The target is a bacterial DUF3368 domain-containing protein, and the starting design is an 82-residue helical minibinder.

Target sequence: MIVVSDTSPINYLVLIELQDLLPELFQRVLISDAVHRELQSTRAPDPIRRFLAEAPNWLEVRPSPEIDPALPHLDSGEGEAISLALSIGADWVLLDERKGRQAARERGLRVSGTLGVIRLAADQKLITLTDALDRLEKTNFRVSPRLLNRLRGGASED

Starting binder: QSKRLRKRLRKFLKAARELGVAESEARFHFDMFYYGALYDDDPDDDDDPDDDDDPDDDDAILRRFEAQLREYLEYLRRRARQ

This is the structural model for those sequences.
């Protein structure tokens, strides 16, 4: 499985100390130059800085692709993630914002995000779902309580 | 997980296996499609936020999810014919 990620999924998985799920679930994990620059912000929290200083070999940084001019107005990280995924034929793209997710689906990409990675890892028993979601709630990650309850309910039913 | 979801999983795993897809890969895609459909069901530009939540929102989620599963199986069938 080859995945291209936007900034948000990398950011939140690192903040909750679960970034190593990515190489566990996916064979290759790619980000664009724009995403890499966003993660390198001088205002980045210490966990993000330490993650990048480790320079993990499983995180592949690729040159900025040509952006499909038919894409709606998206931030550069989302636009590059979609365009990179299309150019390399990635199996999945990770996006957390509705507008970017819709644009990716309209281009035939298979789309997931931070919550999808967490839920899948829990189904594979790599993590405890409630612990991961509790950590995520301590960040500024935006998700409706309704969606969180559905995710928690699905895990506990089995 | 509801009984409906388990039935869909069994049917999907059977179809994917007949197309030569490993069960772990098929399960991976099934789960990712389902959680993507939940995520995409947040109100788009809901023009009436005061509406009571309709319990039938779950049916819309399931329809989107099932459409994605069908598209993926069609993709696998096309690939298998080559």
């Amino acid at each position: 499985m080859i995945v291209v990620s936007d900034t948000s999924p990398i950011n939140y998985l690192v903040l909750i100390e679960l970034q190593d799920l990515l190489p566990e679930l996916f064979q290759r994990v790619l980000i664009s130059d724009a995403v890499h620059r966003e993660l390198q912000s001088t205002r980045a929290p210490d966990p993000i800085r330490r993650f990048l200083a480790e320079a993990p070999n499983w995180l592949e940084v690729r040159p900025s692709p040509e952006i499909d001019p038919a894409l709606p107005h998206l931030d550069s990280g989302e636009g590059e993630a979609i365009s990179l995924a299309l150019s390399i034929g990635a199996d999945w793209v990770l996006l957390d914002e509705r507008k970017g997710r819709q644009a990716a689906r309209e281009r035939g990409l298979r789309v997931s995000g931070t919550l999808g990675v967490i839920r899948l890892a829990a189904d594979q028993k790599l993590i405890t779902l409630t612990d991961a979601l509790d950590r995520l709630e301590k960040t500024n990650f935006r998700v409706s309580p309704r969606l969180l309850n559905r995710l928690r309910g699905g895990a506990s039913e089995d | 997980q509801s009984k409906r979801l388990r039935k869909r999983l069994r049917k999907f795993l059977k179809a994917a296996r007949e197309l030569g897809v490993a069960e772990s890969e098929a399960r991976f895609h099934f789960d990712m499609f389902y959680y993507g459909a939940l995520y995409d069901d947040d109100p788009d530009d809901d023009d009436d936020p005061d509406d009571d939540d309709d319990p039938d929102d779950d049916d819309a989620i399931l329809r989107r999810f099932e459409a994605q599963l069908r598209e993926y199986l069609e993709y696998l069938r096309r690939r298998a014919r080559q």

The site combines a hydrophobic patch, including the target's Phe26, Trp92 and Leu120, with an arginine-rich stretch that includes Arg98, Arg101, Arg105, Arg146 and Arg150. The binder meets it mainly with its second helix, helped by the third.

All structures and binding effects here are model predictions, so experiments could tell a different story. Each design makes one mutation in the parent sequence, meaning the best binder so far, and is compared with it.

## Design 1: D57T

Problem: If D57T were made in the binder's third helix, would binding suffer?

Solution: No, it is predicted to hold steady. Asp57 forms a salt bridge with the target's Arg146, whereas threonine only grazes Arg146 and Arg150. The binder's Tyr39 also gains a hydrogen bond to the backbone of the target's Asp96. The salt bridge seems dispensable, but the parent sequence stays.

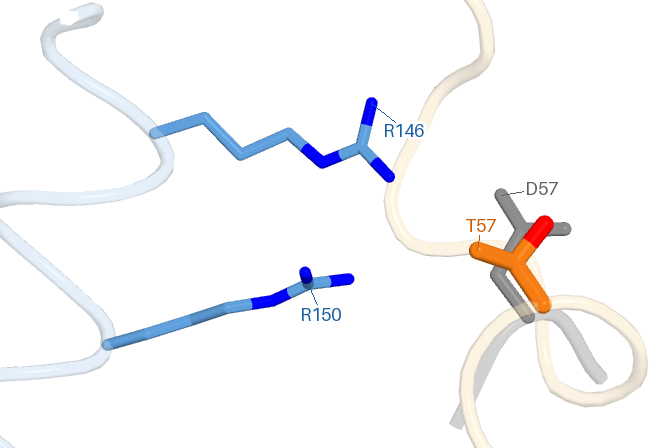
D57T beside the target's Arg146 and Arg150, with the old side chain in gray, the new one in orange and target residues in blue. Each close-up shows one of several predicted models, with close polar atoms joined by dashes; a bond that most other predictions lack is treated as absent in the text.

## Design 2: P43V

Problem: Does P43V, in the second helix, make this a weaker binder?

Solution: No, the model predicts a stronger one. Pro43 makes a backbone hydrogen bond to the target's Arg98, while valine packs against that arginine. Nearby, the binder's Gly36 gains a backbone hydrogen bond to the target's Arg101, and Tyr39 packs against the target's Asp96 and hydrogen-bonds to its backbone. The binder's Asp41 loses its salt bridge to Arg150.

Proline restricts the backbone and lacks an amide hydrogen, so replacing it may let this stretch settle more comfortably. P43V joins the parent sequence.

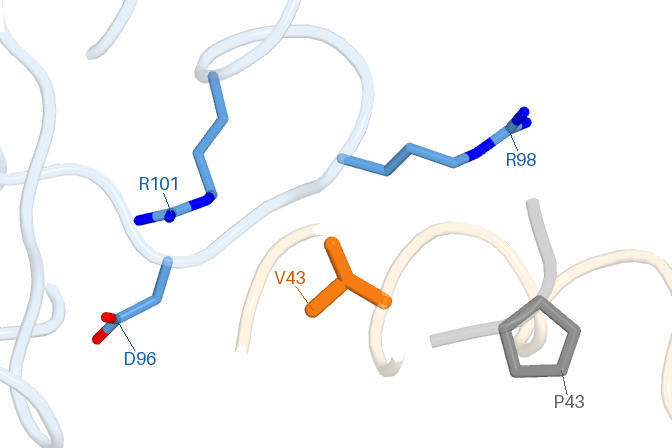
P43V near the target's Asp96, Arg98 and Arg101, with the old binder laid onto the new pose.

## Design 3: V43Q

Problem: Would V43Q, at the same position, be a step backward?

Solution: No, the prediction is more like standing still. Glutamine keeps the packing on the target's Arg98 and adds a hydrogen bond to the Asp96 backbone, while the binder's Asp46 gains a salt bridge to the target's Arg142. These additions bring no clear benefit, and Val43 stays.

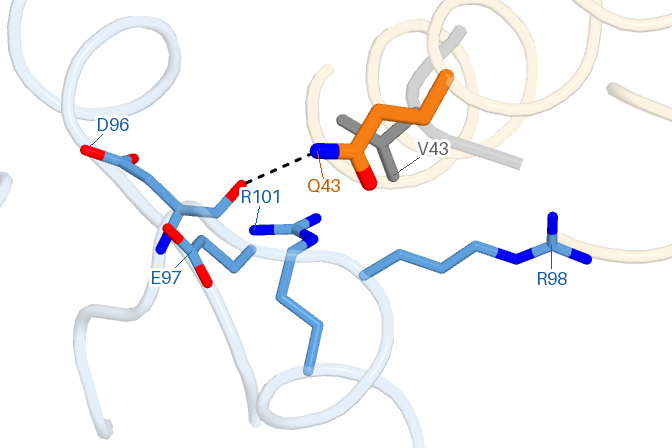
V43Q with the target's Asp96, Glu97, Arg98 and Arg101.

## Design 4: M32L

Problem: If M32L were made in the second helix, would binding suffer?

Solution: Yes, predicted binding suffers badly. Met32 nestles against the target's Phe26, Trp92, Ser112 and Leu120. Leucine trades the Ser112 contact for Gly116 and keeps the rest, and the binder's Asp57 regains its salt bridge to Arg146.

Such modest changes hardly explain so large a loss. One possibility is shape: slender, flexible methionine may fit where branched leucine is awkward. Met32 stays.

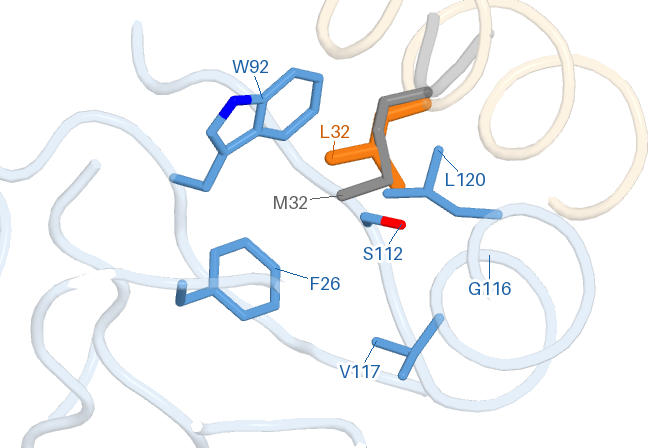
M32L among the target's Phe26, Trp92, Ser112, Gly116, Val117 and Leu120.

## Design 5: D45E

Problem: Does D45E, in the loop after the second helix, weaken the binder?

Solution: No, computed binding is essentially unchanged. Neither side chain makes a lasting contact with the target, so the extra length probably has little to act on. Asp45 stays.

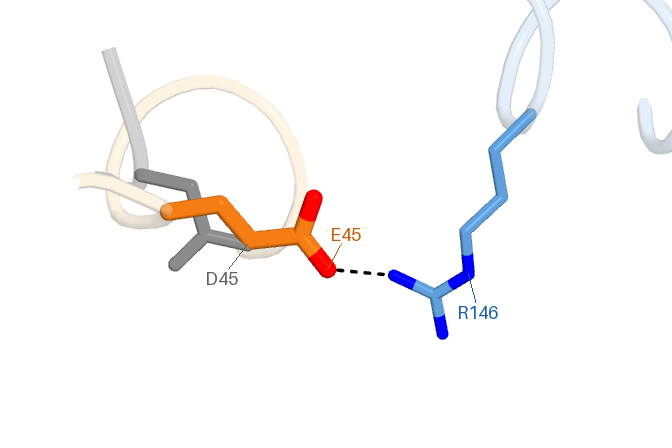
D45E with the target's Arg146.

## Design 6: Y35H

Problem: Would Y35H, in the second helix, be a step backward?

Solution: Yes, predicted binding worsens sharply. Tyr35 packs against the target's Arg119 and Asp123 and hydrogen-bonds to both. With histidine, the model cannot place the binder reliably, so the new contacts are unknown. Histidine is shorter and may be unable to match tyrosine's combination of a broad ring and a far-reaching hydroxyl. Tyr35 stays.

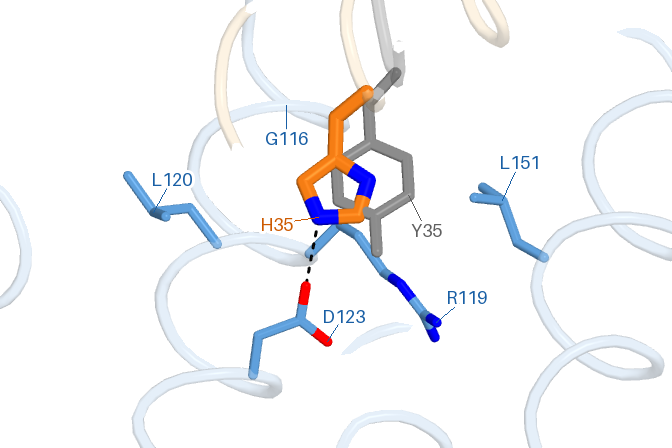
Y35H with the target's Gly116, Arg119, Leu120, Asp123 and Leu151.

## Design 7: Y75D

Problem: If Y75D were made in the third helix, would binding suffer?

Solution: Yes, the model predicts a large loss. Tyr75 only brushes the target's Arg110, while aspartate forms a salt bridge with it. However, the binder's Arg79 now sits close to that same positive charge, and its Phe28 loses contact with the target's Leu25.

Repulsion and lost packing may outweigh the new bridge. Aspartate is also a poor helix former and could unsettle the binder itself. Tyr75 stays.

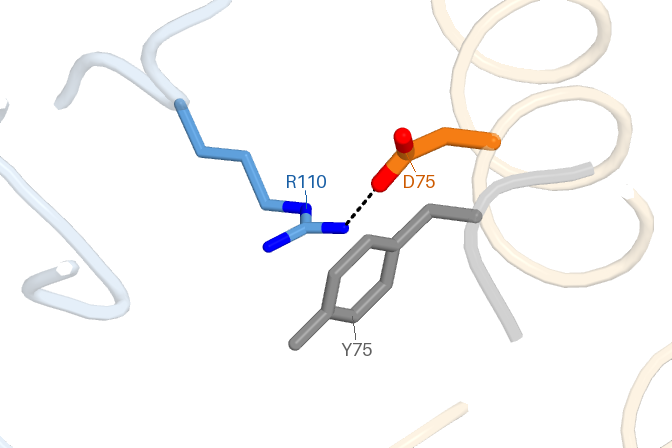
Y75D beside the target's Arg110.

## Design 8: D31N

Problem: Does D31N, in the second helix, make this a weaker binder?

Solution: No, predicted binding is about the same. Asp31 lies near the target's Asp123, another negative charge, and neutral asparagine turns that pairing into a hydrogen bond. The binder's Tyr39 also gains contact with the target's Phe141. The original repulsion apparently costs little, and Asp31 stays.

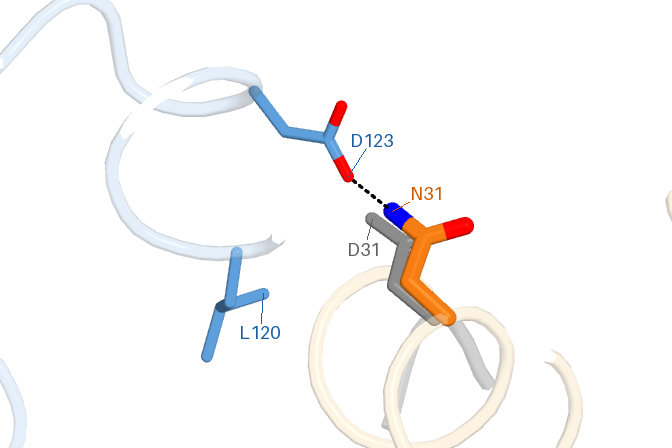
D31N near the target's Leu120 and Asp123.

## Design 9: Y39V

Problem: Would Y39V, in the second helix, be a step backward?

Solution: No, it is a predicted step forward. Tyr39 packs against the target's Asp96, Arg101, Leu115 and Leu147 and hydrogen-bonds to the Asp96 backbone. Valine keeps only the packing on Arg101 and Leu115.

The lost contacts don't explain the gain. Perhaps the large ring crowds this spot, and a compact hydrophobic side chain lets the helix sit better. Y39V joins P43V in the parent sequence.

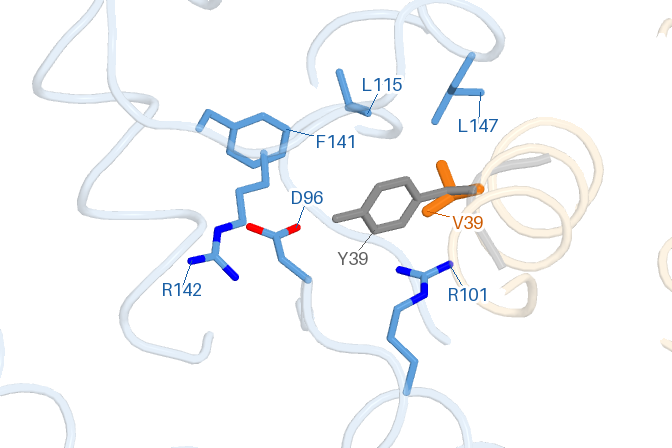
Y39V among the target's Asp96, Arg101, Leu115, Phe141, Arg142 and Leu147.

## Design 10: H29N

Problem: If H29N were made in the second helix, would binding suffer?

Solution: Yes, it is expected to suffer. His29 packs on the target's Met1 and Trp92 and hydrogen-bonds to Trp92. Asparagine keeps the Trp92 interactions but loses Met1. The binder's Phe28 also slips off Trp92, although its Glu25 gains contact with Met1 and its Met32 with Phe26. Histidine's ring seems to supply packing that a small amide cannot, and His29 stays.

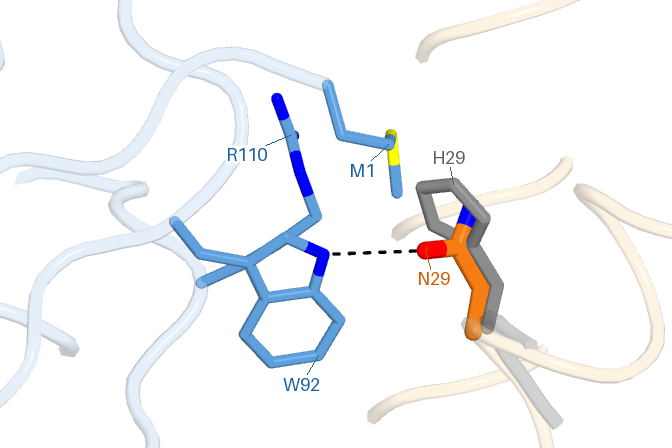
H29N with the target's Met1, Trp92 and Arg110.

## Design 11: L38K

Problem: Does L38K, in the second helix, weaken the binder?

Solution: Yes, it is predicted to be far weaker. Leu38 makes only glancing contact with the target's Leu147, Arg150 and Leu151, yet lysine leaves the model without a trustworthy arrangement of the complex. A positive charge beside an arginine and hydrophobic side chains is a plausible cause, though there are no reliable new contacts to check. Leu38 stays.

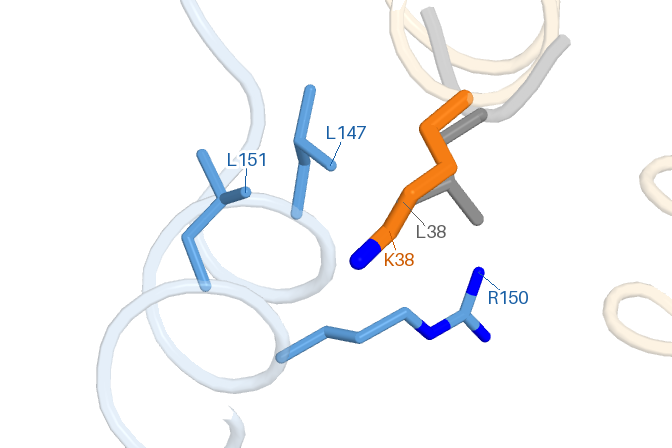
L38K near the target's Leu147, Arg150 and Leu151.

## Design 12: V43Q

Problem: Would V43Q be a step backward now that the parent sequence carries Val39?

Solution: No, the model sees a step forward. Glutamine again packs on the target's Arg98 and hydrogen-bonds to the Asp96 backbone, and now it also makes a backbone hydrogen bond to Arg98. The binder's Asp44 gains a salt bridge to Arg98, while Tyr35 loses its hydrogen bond to Arg119.

The same mutation made little difference alongside Tyr39, which was itself bonded to the Asp96 backbone. Removing that ring may have left glutamine a more useful role. Gln43 joins Val39 in the parent sequence.

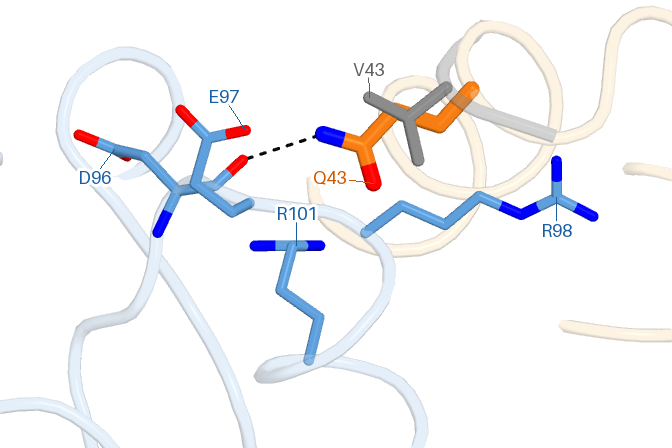
V43Q with the target's Asp96, Glu97, Arg98 and Arg101.

## Design 13: G36S

Problem: If G36S were made in the second helix, would binding suffer?

Solution: No, it holds steady in the model. Serine keeps glycine's backbone hydrogen bond to the target's Arg101, and its hydroxyl bonds to Arg101 and the Val111 backbone. Those bonds may only repay the cost of stripping water from the hydroxyl. Gly36 stays.

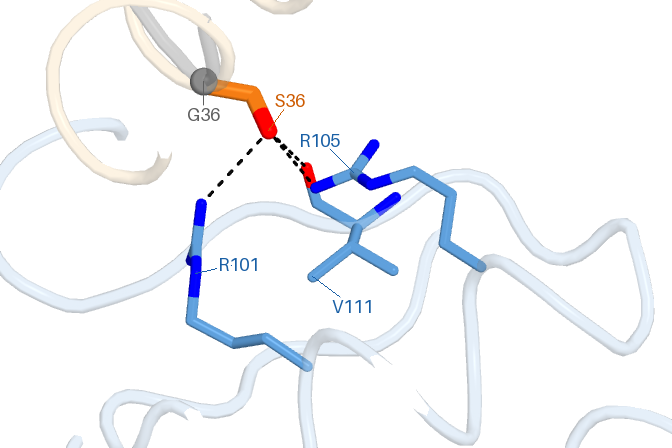
G36S with the target's Arg101, Arg105 and Val111.

## Design 14: E71R

Problem: Does E71R, in the third helix, make this a weaker binder?

Solution: No, predicted binding barely moves. Neither residue has a persistent contact with the target, which probably explains why even a charge reversal is tolerated. Glu71 stays.

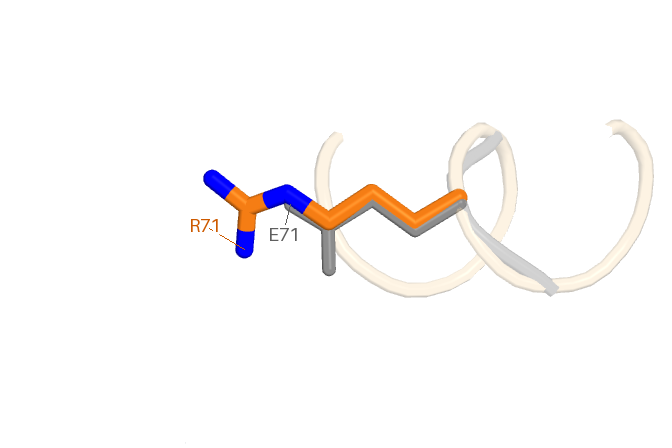
E71R, with no target residue close enough to be drawn.

## Design 15: L38I

Problem: Would L38I, in the second helix, be a step backward?

Solution: No, by the model's estimate it is standing still. In the current parent sequence Leu38 packs against the target's Arg150, and isoleucine does likewise. Both are uncharged and hydrophobic, and the branch position seems unimportant. Leu38 stays.

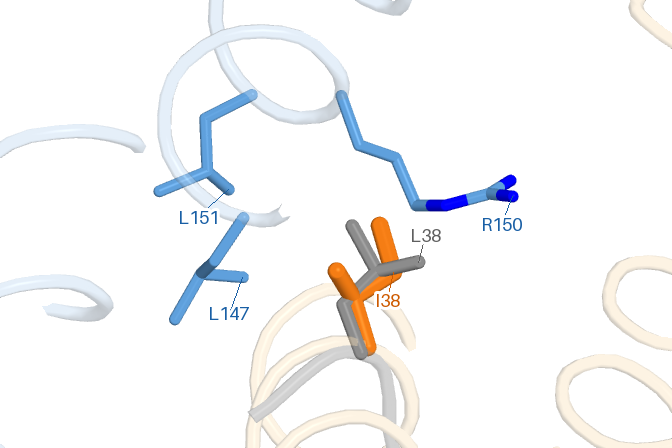
L38I near the target's Leu147, Arg150 and Leu151.

## Design 16: Q68M

Problem: If Q68M were made in the third helix, would binding suffer?

Solution: No, it is expected to hold steady. Gln68 hydrogen-bonds to the target's Arg105, while methionine packs against it. Arginine has both a polar tip and a hydrocarbon stem, and either kind of contact appears to serve. Gln68 stays.

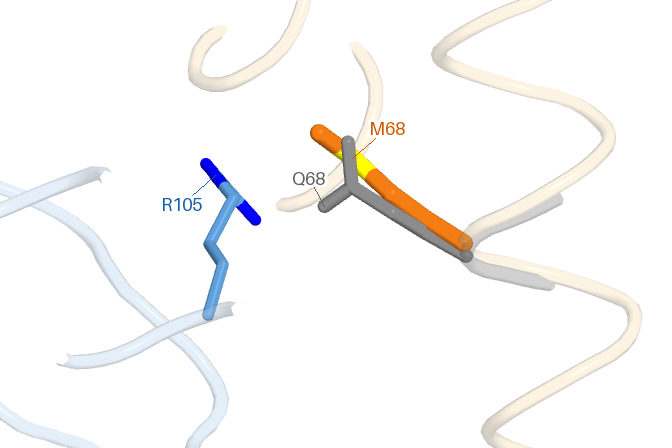
Q68M beside the target's Arg105.

## Design 17: D46Q

Problem: Does D46Q, in the loop, weaken the binder?

Solution: No, modelled binding is much the same. Neither aspartate nor glutamine holds a contact with the target here, so this charge appears to contribute little. Asp46 stays.

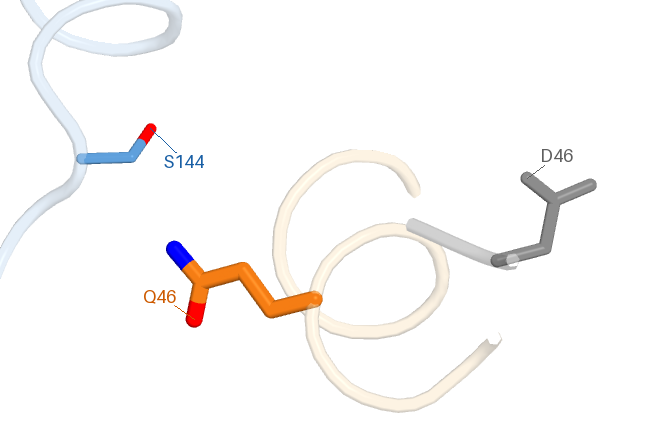
D46Q with the target's Ser144, the old binder laid onto the new pose.

## Design 18: L38M

Problem: Would L38M, in the second helix, be a step backward?

Solution: No, the prediction stays level. Methionine packs on the target's Arg150 as leucine does, and the binder's Tyr75 gains packing on Arg110. Together with isoleucine and lysine, this suggests that position 38 accepts various hydrophobic shapes but not a positive charge. Leu38 stays.

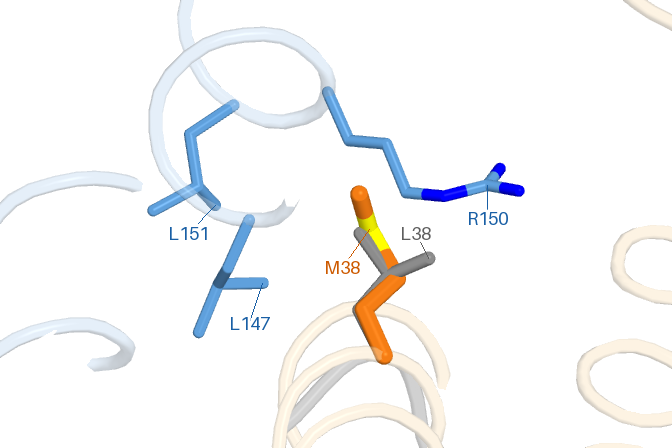
L38M near the target's Leu147, Arg150 and Leu151.

## What this target wants

The best binder is Design 12, which differs from the start by Y39V and P43Q. It is predicted to bind far better than the starting design, and the model is confident in its interface.

Final binder: QSKRLRKRLRKFLKAARELGVAESEARFHFDMFYYGALVDDDQDDDDDPDDDDDPDDDDAILRRFEAQLREYLEYLRRRARQ

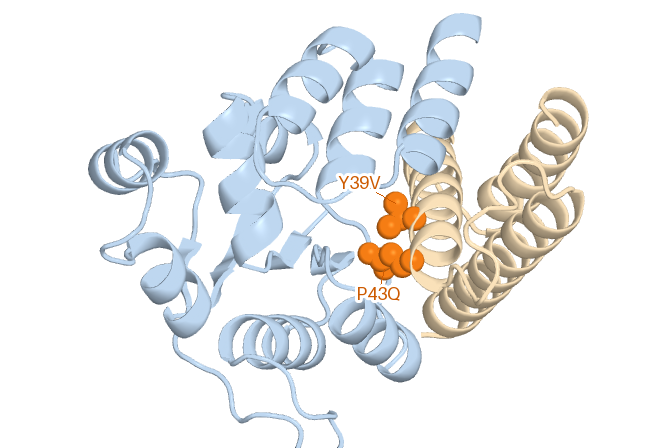
The final complex, with the target in pale blue, the binder in pale orange and the side chains that differ from the start as orange spheres.

The predictions favor a second helix that covers the hydrophobic patch with Phe28, His29, Met32 and Phe33, all touching the target's Trp92. Histidine does better than asparagine at 29, and methionine far better than leucine at 32. Position 35 favors tyrosine, which packs on the target's Arg119 and hydrogen-bonds to Asp123.

Further along, the model prefers an uncharged hydrophobic residue at 38, compact valine at 39 and, alongside that valine, glutamine at 43 to reach the target's Asp96 backbone and Arg98. The binder's Asp40, Asp44, Asp57 and Asp58 pair with target arginines, although only Asp57 is tested and it appears replaceable. Positions 31, 36, 45, 46, 68 and 71 tolerate the mutations tried.

The predictions argue against histidine at 35, lysine at 38 and aspartate at 75, and against keeping tyrosine at 39 or proline at 43. On this surface, they favor side chains that fit well over ones that simply add a hydrogen bond or salt bridge.